# Side-chain requirements for a nanobody against a RelE/ParE family toxin

The site on this type II toxin-antitoxin system RelE/ParE family toxin, from Azonexus hydrophilus, posed a mixed chemical problem. Its helices and loops presented aromatic and aliphatic side chains among polar and charged groups, so a binder had to cover nonpolar surface without stranding those groups away from water.

Target sequence: MKLRFLPLARVELRAATAYYKAINPELAVTFKNEALDVRKLIEQHPEAWHPVELPYRQCRFHRFPYAFIYEVLETEIIVVAVPHLMQKPGYWHDRLGL

Starting nanobody (VHH): QVKLEESGGGSVQTGGSLRLTCAASGRTSDVEMVGWFRQAPGKEREFVSGIFVLSGFTGYADSVKGRFTISRDNAKNTVDLQMNSLKPEDTAIYYCAAIMPGPGGYPSEKITYWGQGTQVTVSS

Here is the predicted structure of the unmutated complex.
Amino acid sequence: MKLRFLPLARVELRAATAYYKAINPELAVTFKNEALDVRKLIEQHPEAWHPVELPYRQCRFHRFPYAFIYEVLETEIIVVAVPHLMQKPGYWHDRLGL
Amino acid sequence: QVKLEESGGGSVQTGGSLRLTCAASGRTSDVEMVGWFRQAPGKEREFVSGIFVLSGFTGYADSVKGRFTISRDNAKNTVDLQMNSLKPEDTAIYYCAAIMPGPGGYPSEKITYWGQGTQVTVSS
């Protein structure tokens, strides 16, 4: 099952990566590797994480204070947001027309 | 907002050890990472080590891995840097930093709070 990011989620992922790179390049590498691991876990087990708000599910990073918010569709998985865990719950609703 | 006070600096010979302490006060609940940076004469300030407040994950610059250990005491609101096997290259002013959340974490002023610094000198 293919996984893709909405444009704003991709922007959020890149912004977080750049933030850690400005602190230390090795932190950015570690962050990107965890993002890849989380992506793989979602691709292998799309419904393993409990919905935070149907149909949207959340998979948290272990090391960094970020998560992927995603939806499982018939033929693909869409990451709709890459929130920092201190972000207001549901801030991403507006980007979805909800 | 956040005030940081470093202590524990000083002079040692090559192979010696020092322990730096950073005491944080003020509005510390929003701090994402507490870190140590250092600046040698004529060089830019560089990251040494950091500890993420929520997860406890620690990061180290390659040049100090295996020799330095960062730890946090939640009760005292302090972060320590244990520096072992010190080399002349470790000579610098060491700064504690409180690093606020990254993009999306807060309506941000991208703010790092700095301590005043403590000198570490390692002689041959």
């Amino acid at each position: 099952m293919k996984l893709r990011f909405l444009p704003l989620a991709r922007v959020e992922l890149r912004a977080a990566t750049a933030y850690y790179k400005a602190i230390n390049p090795e932190l950015a590498v570690t962050f990107k590797n965890e993002a890849l691991d989380v992506r793989k876990l979602i691709e292998q087990h799309p419904e393993a994480w409990h919905p935070v708000e149907l149909p949207y599910r959340q998979c948290r990073f272990h090391r960094f204070p970020y998560a992927f918010i995603y939806e499982v569709l018939e033929t693909e998985i869409i990451v709709v947001a890459v929130p920092h865990l201190m972000q207001k719950p549901g801030y991403w609703h507006d980007r979805l027309g909800l | 907002q956040v005030k940081l006070e470093e202590s524990g600096g000083g002079s040692v010979q090559t192979g010696g050890s020092l322990r730096l302490t950073c005491a944080a006060s003020g509005r510390t609940s929003d701090v994402e990472m507490v870190g140590w940076f250092r600046q040698a004469p004529g060089k830019e300030r560089e990251f040494v080590s950091g500890i993420f407040v929520l997860s406890g994950f620690t990061g180290y610059a390659d040049s100090v891995k295996g020799r330095f250990t960062i730890s946090r005491d939640n009760a005292k609101n302090t972060v320590d840097l244990q520096m072992n096997s010190l080399k002349p290259e470790d000579t610098a002013i060491y700064y504690c930093a409180a690093i606020m959340p990254g993009p999306g974490g807060y309506p941000s002023e991208k703010i790092t709070y700095w301590g005043q610094g403590t000198q570490v000198t390692v002689s041959s």

None of the binders was made or assayed; all structures and binding effects were computed. Numbering was sequential along each chain rather than by an antibody scheme. Every mutation was made in the binder, starting from the best sequence so far, called the working design.

## 1. Ser55→Thr + Gly59→Tyr

In CDR2, Ser55 lay against target Arg63 and hydrogen-bonded to its backbone, while Gly59 grazed target Leu27. With both mutations, predicted binding went up, and the variant became the working design.

Thr55 kept the serine's contacts. Tyr59 rested on target Glu26 and Leu27 and hydrogen-bonded to their backbones, while binder Met33, Phe47 and Asp62 lost contacts there. The tyrosine plausibly filled space left by glycine, although its contribution was not isolated.

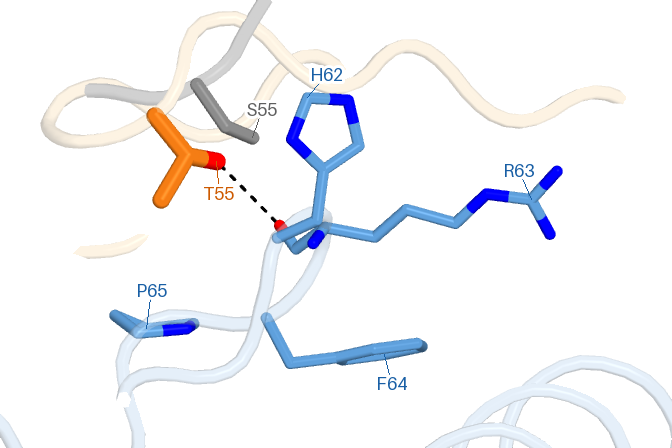
Ser55→Thr near target His62, Arg63, Phe64 and Pro65, with the old side chain gray, the new one orange and target residues blue. Only one of the repeated predictions is pictured each time, with dashes for its possible hydrogen bonds; a bond that most other predictions lack is treated as absent in the text.

## 2. Glu32→Asp + Leu54→Met

Glu32 in CDR1 hydrogen-bonded to target Tyr20 and His84 and touched Pro65; Leu54 in CDR2 skimmed target Pro65 and Leu85. The computed effect on binding was an improvement, and both mutations were carried forward.

The shorter Asp32 retained only target His84, whereas Met54 settled against target Pro65, Leu85 and Met86. Binder Tyr106 also reached target Gln87. The long, flexible methionine may have fitted the nonpolar loop surface better, but either mutation could have contributed.

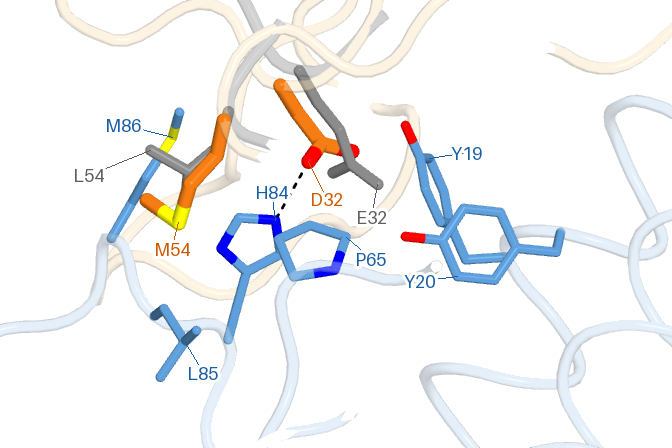
Glu32→Asp + Leu54→Met near target Tyr20, Pro65, His84, Leu85 and Met86.

## 3. Asp32→Met + Gly104→Ala + Glu109→Gly

Asp32 hydrogen-bonded to target His84, while Gly104 and Glu109 in CDR3 brushed target Gln87 and Tyr19, respectively. Had these mutations been adopted, the target would have been held far more weakly, according to the prediction.

Met32 lay against target Tyr19, Pro65 and Met86 but lost the histidine bond. Ala104 made only marginal contacts and Gly109 no stable ones. Added nonpolar contact may not have repaid the lost polar interaction, though the CDR3 changes could also have mattered.

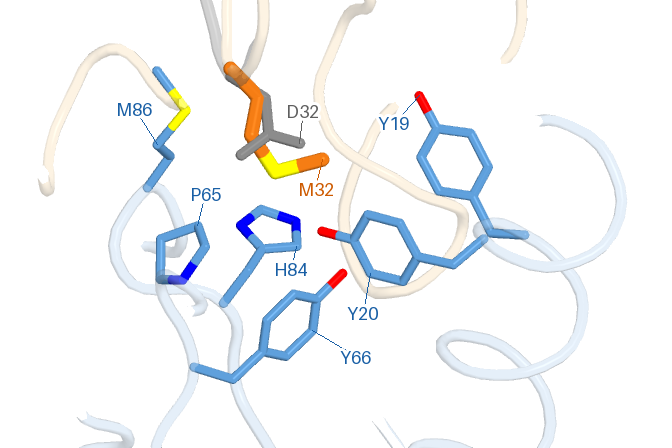
Asp32→Met among target Tyr19, Pro65, His84 and Met86.

## 4. Asp32→Gln + Tyr59→Trp

Asp32 engaged target His84, and Tyr59 covered target Glu26, Leu27 and Thr30, hydrogen-bonding to the Glu26 backbone. The mutations were predicted to make the nanobody a far looser binder and were discarded.

No reliable binding geometry emerged, so new contacts could not be read. Glutamine removed a charge and tryptophan enlarged a closely fitted ring; either might have been responsible.

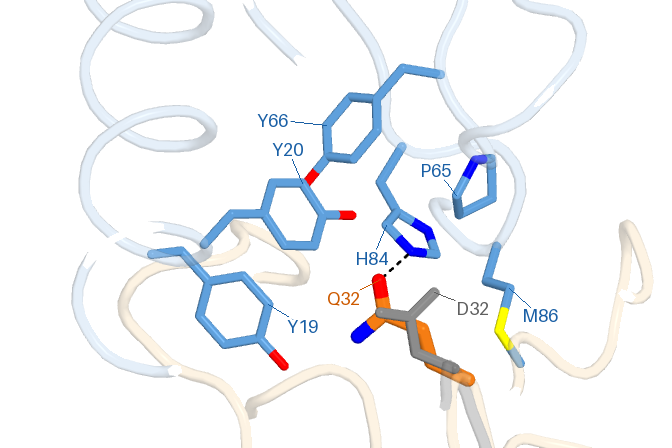
Asp32→Gln near target Tyr19, Tyr20, Pro65 and His84.

## 5. Asp32→Phe + Tyr59→Leu

The same positions changed again: Asp32, the partner of target His84, and Tyr59, which lay along the target helix around Leu27. Against the working design, the variant lost heavily on predicted affinity and was dropped.

Its placement on the toxin was uncertain. Neither new side chain could form the hydrogen bonds of the one it replaced, which offered a possible explanation.

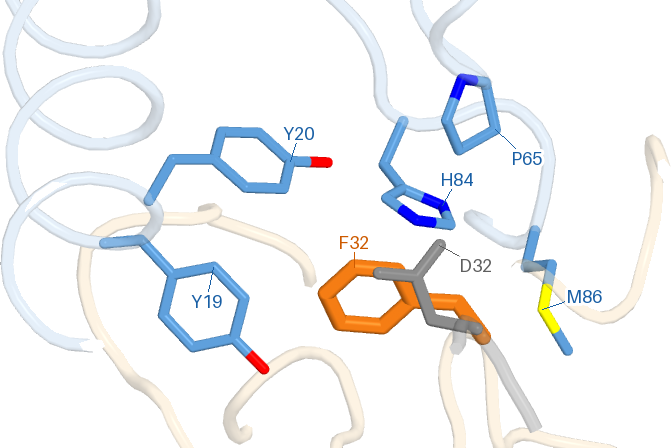
Asp32→Phe near target Tyr19, Tyr20, His84 and Met86.

## 6. Gly104→Tyr + Ser108→Pro

In CDR3, Gly104 grazed target Gln87 and Ser108 had no persistent partner. When assessed, the variant was predicted to perform about like the working design, which was retained.

Tyr104 found no stable contact, Pro108 just reached target Tyr19, and binder Lys110 gained contact with target Ile23. Position 104 probably accepted a large ring because it lay outside the closely packed interface.

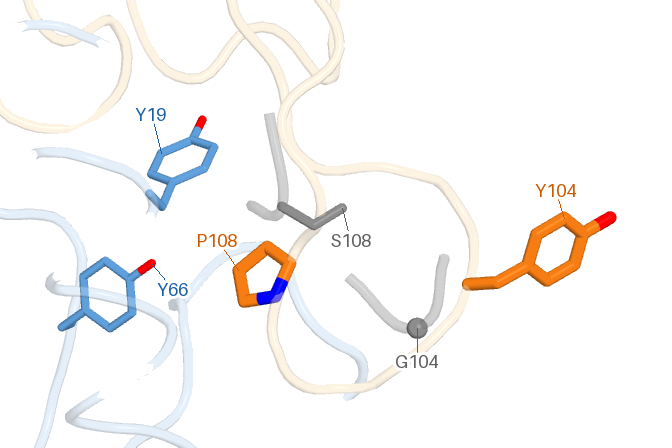
Gly104→Tyr + Ser108→Pro with target Tyr19 and Tyr66.

## 7. Ser29→Lys + Ile99→Ala

Ser29 in CDR1 lightly touched target Met86, while Ile99 in CDR3 sat against target Tyr19 and Ile23. With this pair, predicted binding went down, and neither mutation was kept.

Lys29 remained peripheral, but Ala99 lost target Ile23 and scarcely reached Tyr19. Binder Phe57 also left target Thr30. Reduced hydrophobic coverage of the helix was the likelier cause.

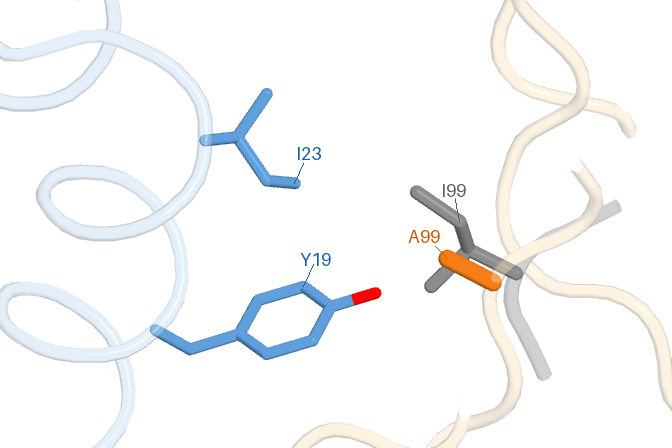
Ile99→Ala beside target Tyr19 and Ile23.

## 8. Phe57→Tyr + Tyr59→Lys + Gly105→Met

In CDR2, Phe57 contacted target Thr30, Arg63 and Phe64, and Tyr59 contacted target Glu26, Leu27 and Thr30. Gly105 in CDR3 skimmed target His84 and Gln87. The mutations were expected to make a much looser binder and were set aside.

The complex could not be modelled with confidence. Exchanging the ring at 59 for a flexible cation might have cost nonpolar packing, but the three effects were inseparable.

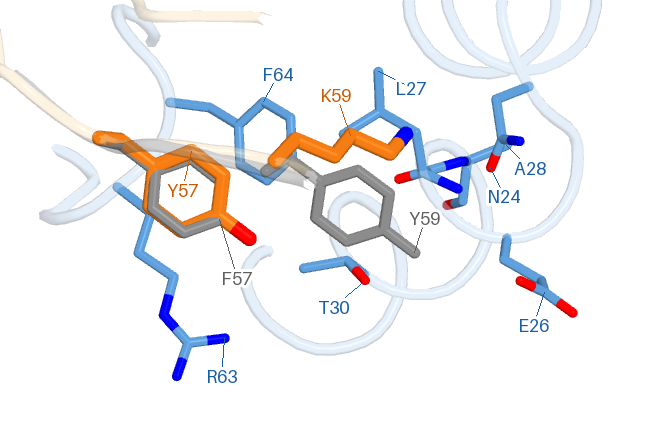
Phe57→Tyr + Tyr59→Lys overlaid on the earlier design's pose, near target Glu26, Leu27, Thr30, Arg63 and Phe64.

## 9. Phe57→Tyr + Gly104→Glu

Phe57 sat among target Thr30, Arg63 and Phe64, and Gly104 brushed target Gln87. Had the pair been adopted, the target would have been held about equally tightly in the model, so the working design stood.

Tyr57 kept target Arg63 and Phe64 but not Thr30, Glu104 stayed marginal, and binder Lys110 reached target Ala22. The added hydroxyl appeared tolerable, suggesting that variant 8 had suffered mainly from its other mutations.

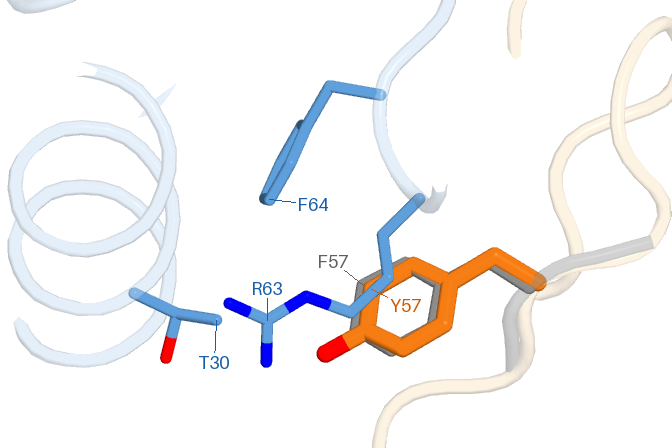
Phe57→Tyr beside target Thr30, Arg63 and Phe64.

## 10. Tyr59→Gly + Tyr106→Ala

Tyr59 spanned target Glu26, Leu27 and Thr30, while Tyr106 in CDR3 leaned on target Gln87. Against the working design, this variant lost on computed affinity and was not kept.

Gly59 only grazed target Leu27, and Ala106 only grazed target Gln87. Binder Phe47 regained contact with Leu27, apparently without making up for the missing ring and its hydrogen bond. This agreed with variant 1, although two tyrosines were removed here.

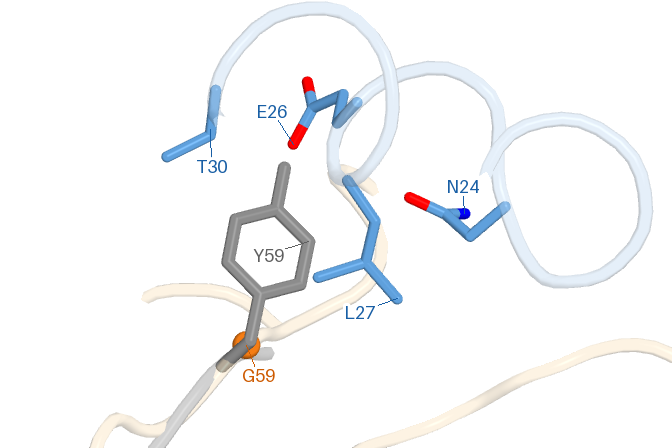
Tyr59→Gly near target Asn24, Glu26, Leu27 and Thr30.

## 11. Asp32→Leu + Met54→Phe

Asp32 hydrogen-bonded to target His84, and Met54 covered target Pro65, Leu85 and Met86. On assessment, the variant fell far short of the working design in predicted binding and was rejected.

No dependable pose was obtained. Leucine resembled aspartate in shape but lacked its polar groups, and phenylalanine was less adaptable than methionine; either difference could have disturbed the fit.

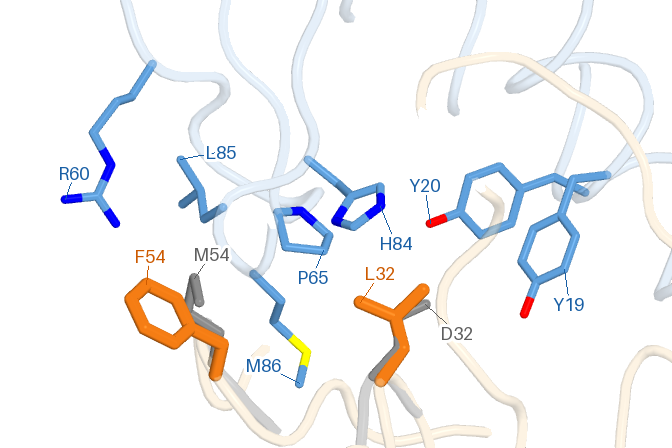
Asp32→Leu + Met54→Phe near target Tyr20, Pro65, His84, Leu85 and Met86.

## 12. Gly104→Phe + Pro107→Ser + Ser108→Gly

In CDR3, Gly104 brushed target Gln87, Pro107 rested on target Tyr19 and Tyr66, and Ser108 made no lasting contact. With these mutations, predicted binding went up, and all three entered the working design.

The new residues' own contacts did not explain the gain. Phe104 had no stable partner, Ser107 grazed target Ala15, and Gly108 skimmed target Ala15, Ala18 and Tyr19. However, binder Lys110 now lay against target Ala22 and Ile23, and binder Tyr106 left target Gln87. Removing a proline and adding a glycine may have let the loop settle differently along the helix.

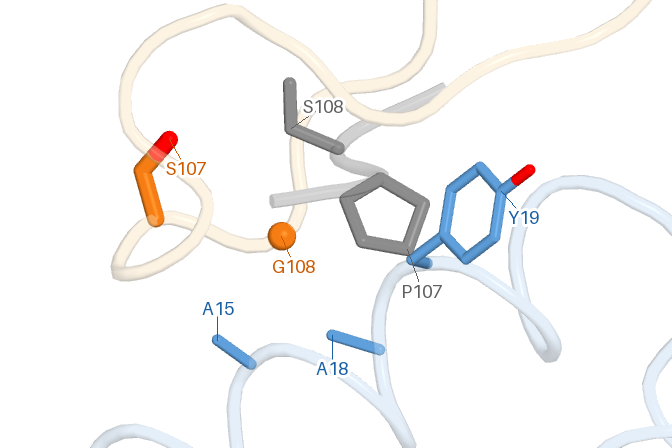
Pro107→Ser + Ser108→Gly near target Ala15, Ala18 and Tyr19, with the old binder overlaid on the new pose.

## 13. Val31→Asn + Phe57→Asp

Val31 in CDR1 just reached target Met86, and Phe57 lay against target Arg63 and Phe64. The predicted effect on binding was a large reduction, and the pair was discarded.

Asn31 stayed marginal, while Asp57 kept target Arg63 but lost Phe64. Binder Met33, Phe52 and Thr55 also lost packing, and binder Asp62 approached the like-charged target Glu26. Even beside an arginine, a carboxylate seemed a poor substitute for an aromatic ring.

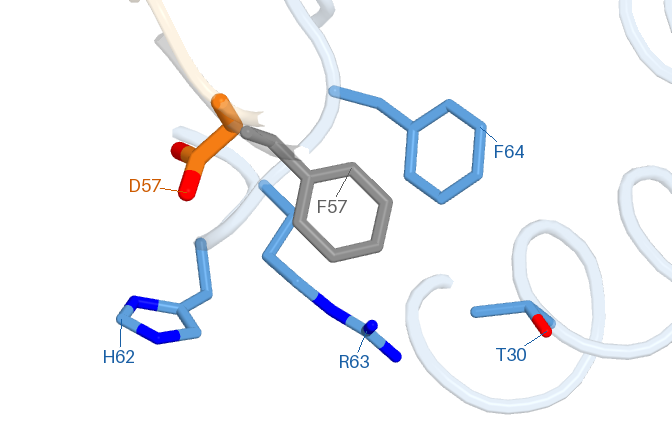
Phe57→Asp near target Thr30, His62, Arg63 and Phe64.

## 14. Asp30→Gly + Phe57→Leu + Met100→Asp

Asp30 in CDR1 grazed target Met86, Phe57 covered target Arg63 and Phe64, and Met100 in CDR3 brushed target Tyr19. Had these mutations been adopted, the modelled hold on the target would have been far weaker.

Gly30 and Asp100 made little or no contact. Leu57 lost target Phe64, and binder Thr55 lost its hydrogen bond to target Arg63, although binder Tyr59 gained contacts with both target residues. Hydrophobicity alone may have been insufficient at 57, but the other mutations clouded that inference.

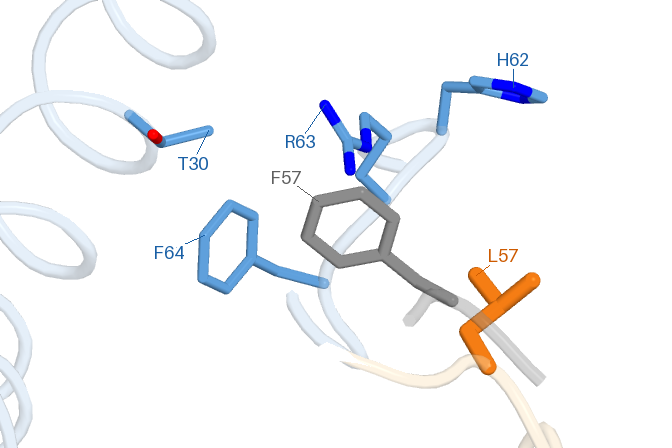
Phe57→Leu near target Thr30, His62, Arg63 and Phe64.

## 15. Tyr59→Met + Ile99→Leu

Tyr59 hydrogen-bonded to the target Glu26 backbone and covered Leu27 and Thr30; Ile99 contacted target Tyr19 and Ile23. The pair was predicted to make a far looser binder and was dropped.

Met59 kept target Leu27 and Thr30 but lost Glu26, which now lay close to the like-charged binder Asp62. Leu99 kept only target Ile23, a contact that binder Lys110 lost. Both replacements were hydrophobic, so the loss probably reflected shape and the missing hydroxyl.

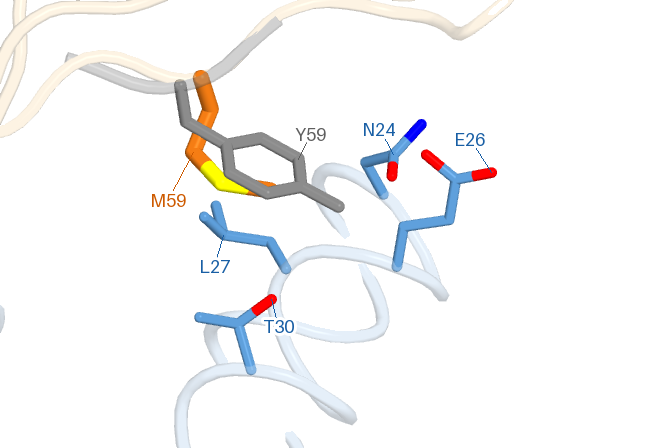
Tyr59→Met near target Asn24, Glu26, Leu27 and Thr30.

## 16. Ser29→Tyr + Phe52→Lys

Ser29 skimmed target Met86, whereas Phe52 in CDR2 nestled among target Tyr20, Leu27, Phe64 and Pro65. Against the working design, the variant lost by a wide margin on predicted affinity and was rejected.

The model gave no trustworthy arrangement of the complex. The cost of burying a charged lysine in that nonpolar cluster was a plausible cause.

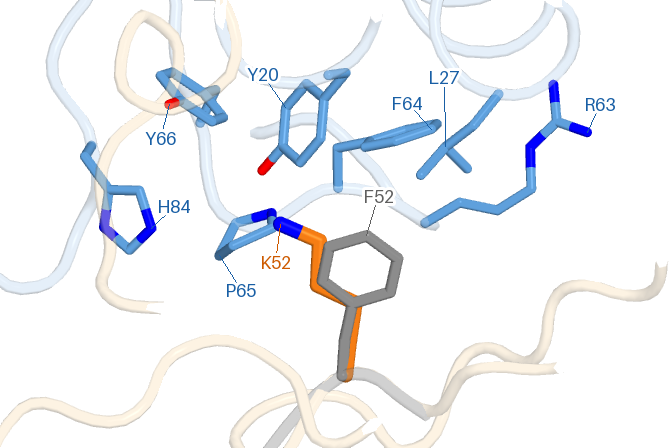
Phe52→Lys overlaid on the earlier design's pose, among target Tyr20, Leu27, Phe64 and Pro65.

## 17. Ser29→Tyr + Phe52→Leu + Tyr106→Asp

Ser29 grazed target Met86, and Phe52 occupied the cluster around target Phe64. Tyr106 by now lay against target Val11 and Glu12 and hydrogen-bonded to target Arg95. When assessed, the variant underperformed the working design in computed binding and was not kept.

Tyr29 remained peripheral, Leu52 retained only target Phe64, and Asp106 merely brushed target Val11 and Ala15. Either lost ring could have accounted for the decline. The milder outcome than in variant 16 suggested that leucine suited position 52 better than lysine.

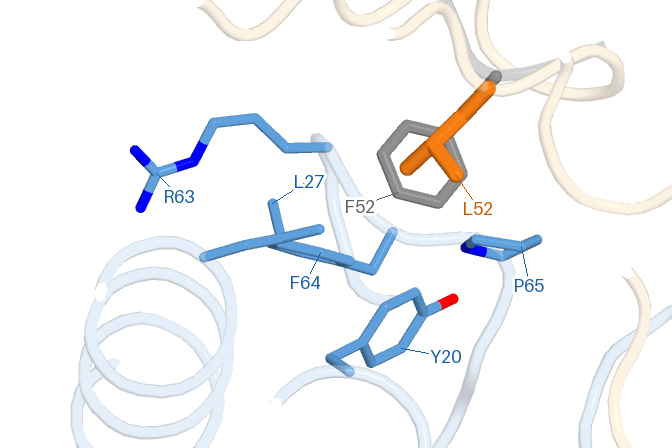
Phe52→Leu among target Tyr20, Leu27, Phe64 and Pro65.

## 18. Asp32→Arg + Gly108→Ala

In this working design, Asp32 hydrogen-bonded to target Tyr19, Tyr20 and His84, while Gly108 skimmed target Ala15, Ala18 and Tyr19. On assessment, the variant was predicted to underperform severely, and it was discarded.

Its binding mode was unresolved. A long, positive hydrogen-bond donor probably could not replace a short, negative acceptor, although alanine might also have constrained CDR3.

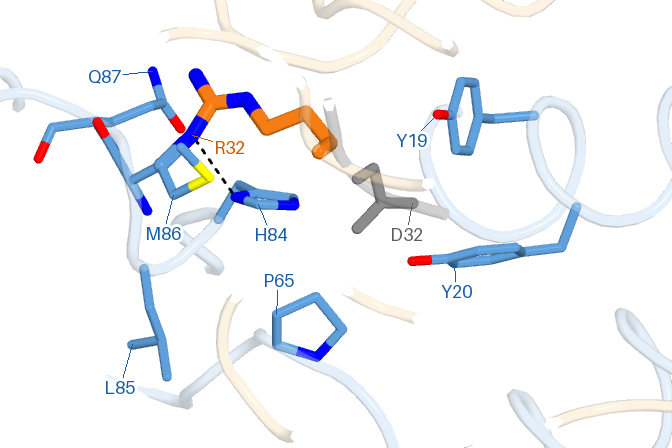
Asp32→Arg near target Tyr19, Tyr20, His84 and Met86.

## 19. Ser29→Trp + Ser107→Thr

Ser29 and Ser107 lightly touched target Met86 and Ala15, respectively. With both mutated, predicted binding stayed roughly level, and the working design was unchanged.

Trp29 made no lasting contact, Thr107 still grazed target Ala15, and binder Asp32 gained packing against target Tyr20. Both mutated positions appeared peripheral enough to accommodate extra bulk.

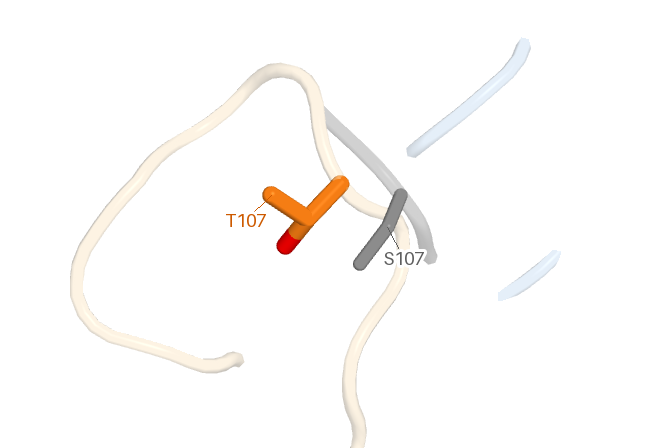
Ser107→Thr, with no target residue close enough to be drawn.

## Final design and requirements of the site

Variant 12 was the best design overall, with a confidently modelled interface and far better predicted binding than the start. It carried Glu32→Asp + Leu54→Met + Ser55→Thr + Gly59→Tyr + Gly104→Phe + Pro107→Ser + Ser108→Gly.

Final sequence: QVKLEESGGGSVQTGGSLRLTCAASGRTSDVDMVGWFRQAPGKEREFVSGIFVMTGFTYYADSVKGRFTISRDNAKNTVDLQMNSLKPEDTAIYYCAAIMPGPFGYSGEKITYWGQGTQVTVSS

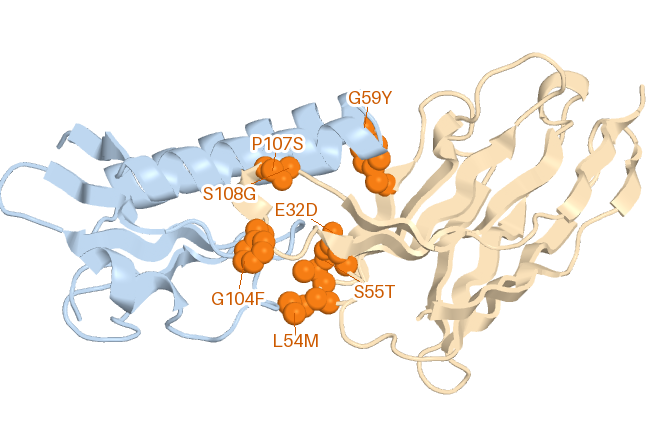
The final complex, with the target pale blue, the binder pale orange and side chains that differ from the start as orange spheres.

Because every variant combined mutations, preferences at single positions remained inferences. The predictions favored an aromatic CDR2 face: Phe52 in the cluster of target Tyr20, Leu27, Phe64 and Pro65; phenylalanine or tyrosine at 57 against target Arg63 and Phe64; and Tyr59 covering target Leu27 while bonding to the Glu26 backbone. Alongside these, the binder's flexible Met54 covered target Pro65, Leu85 and Met86, and its small, polar Thr55 bonded to the target Arg63 backbone.

In CDR1, the predictions favored a short carboxylate at 32, facing target Tyr19, Tyr20 and His84. In CDR3, they favored branched, hydrophobic Ile99 against target Tyr19 and Ile23, with a loop that brought binder Tyr106 and Lys110 onto the target helices. Binder positions 29 and 104 tolerated varied side chains. The changes to avoid, on these predictions, were replacing the acid at 32 with a neutral or positive residue, removing the rings at 52, 57 or 59, especially for charged groups, and shrinking or reshaping Ile99.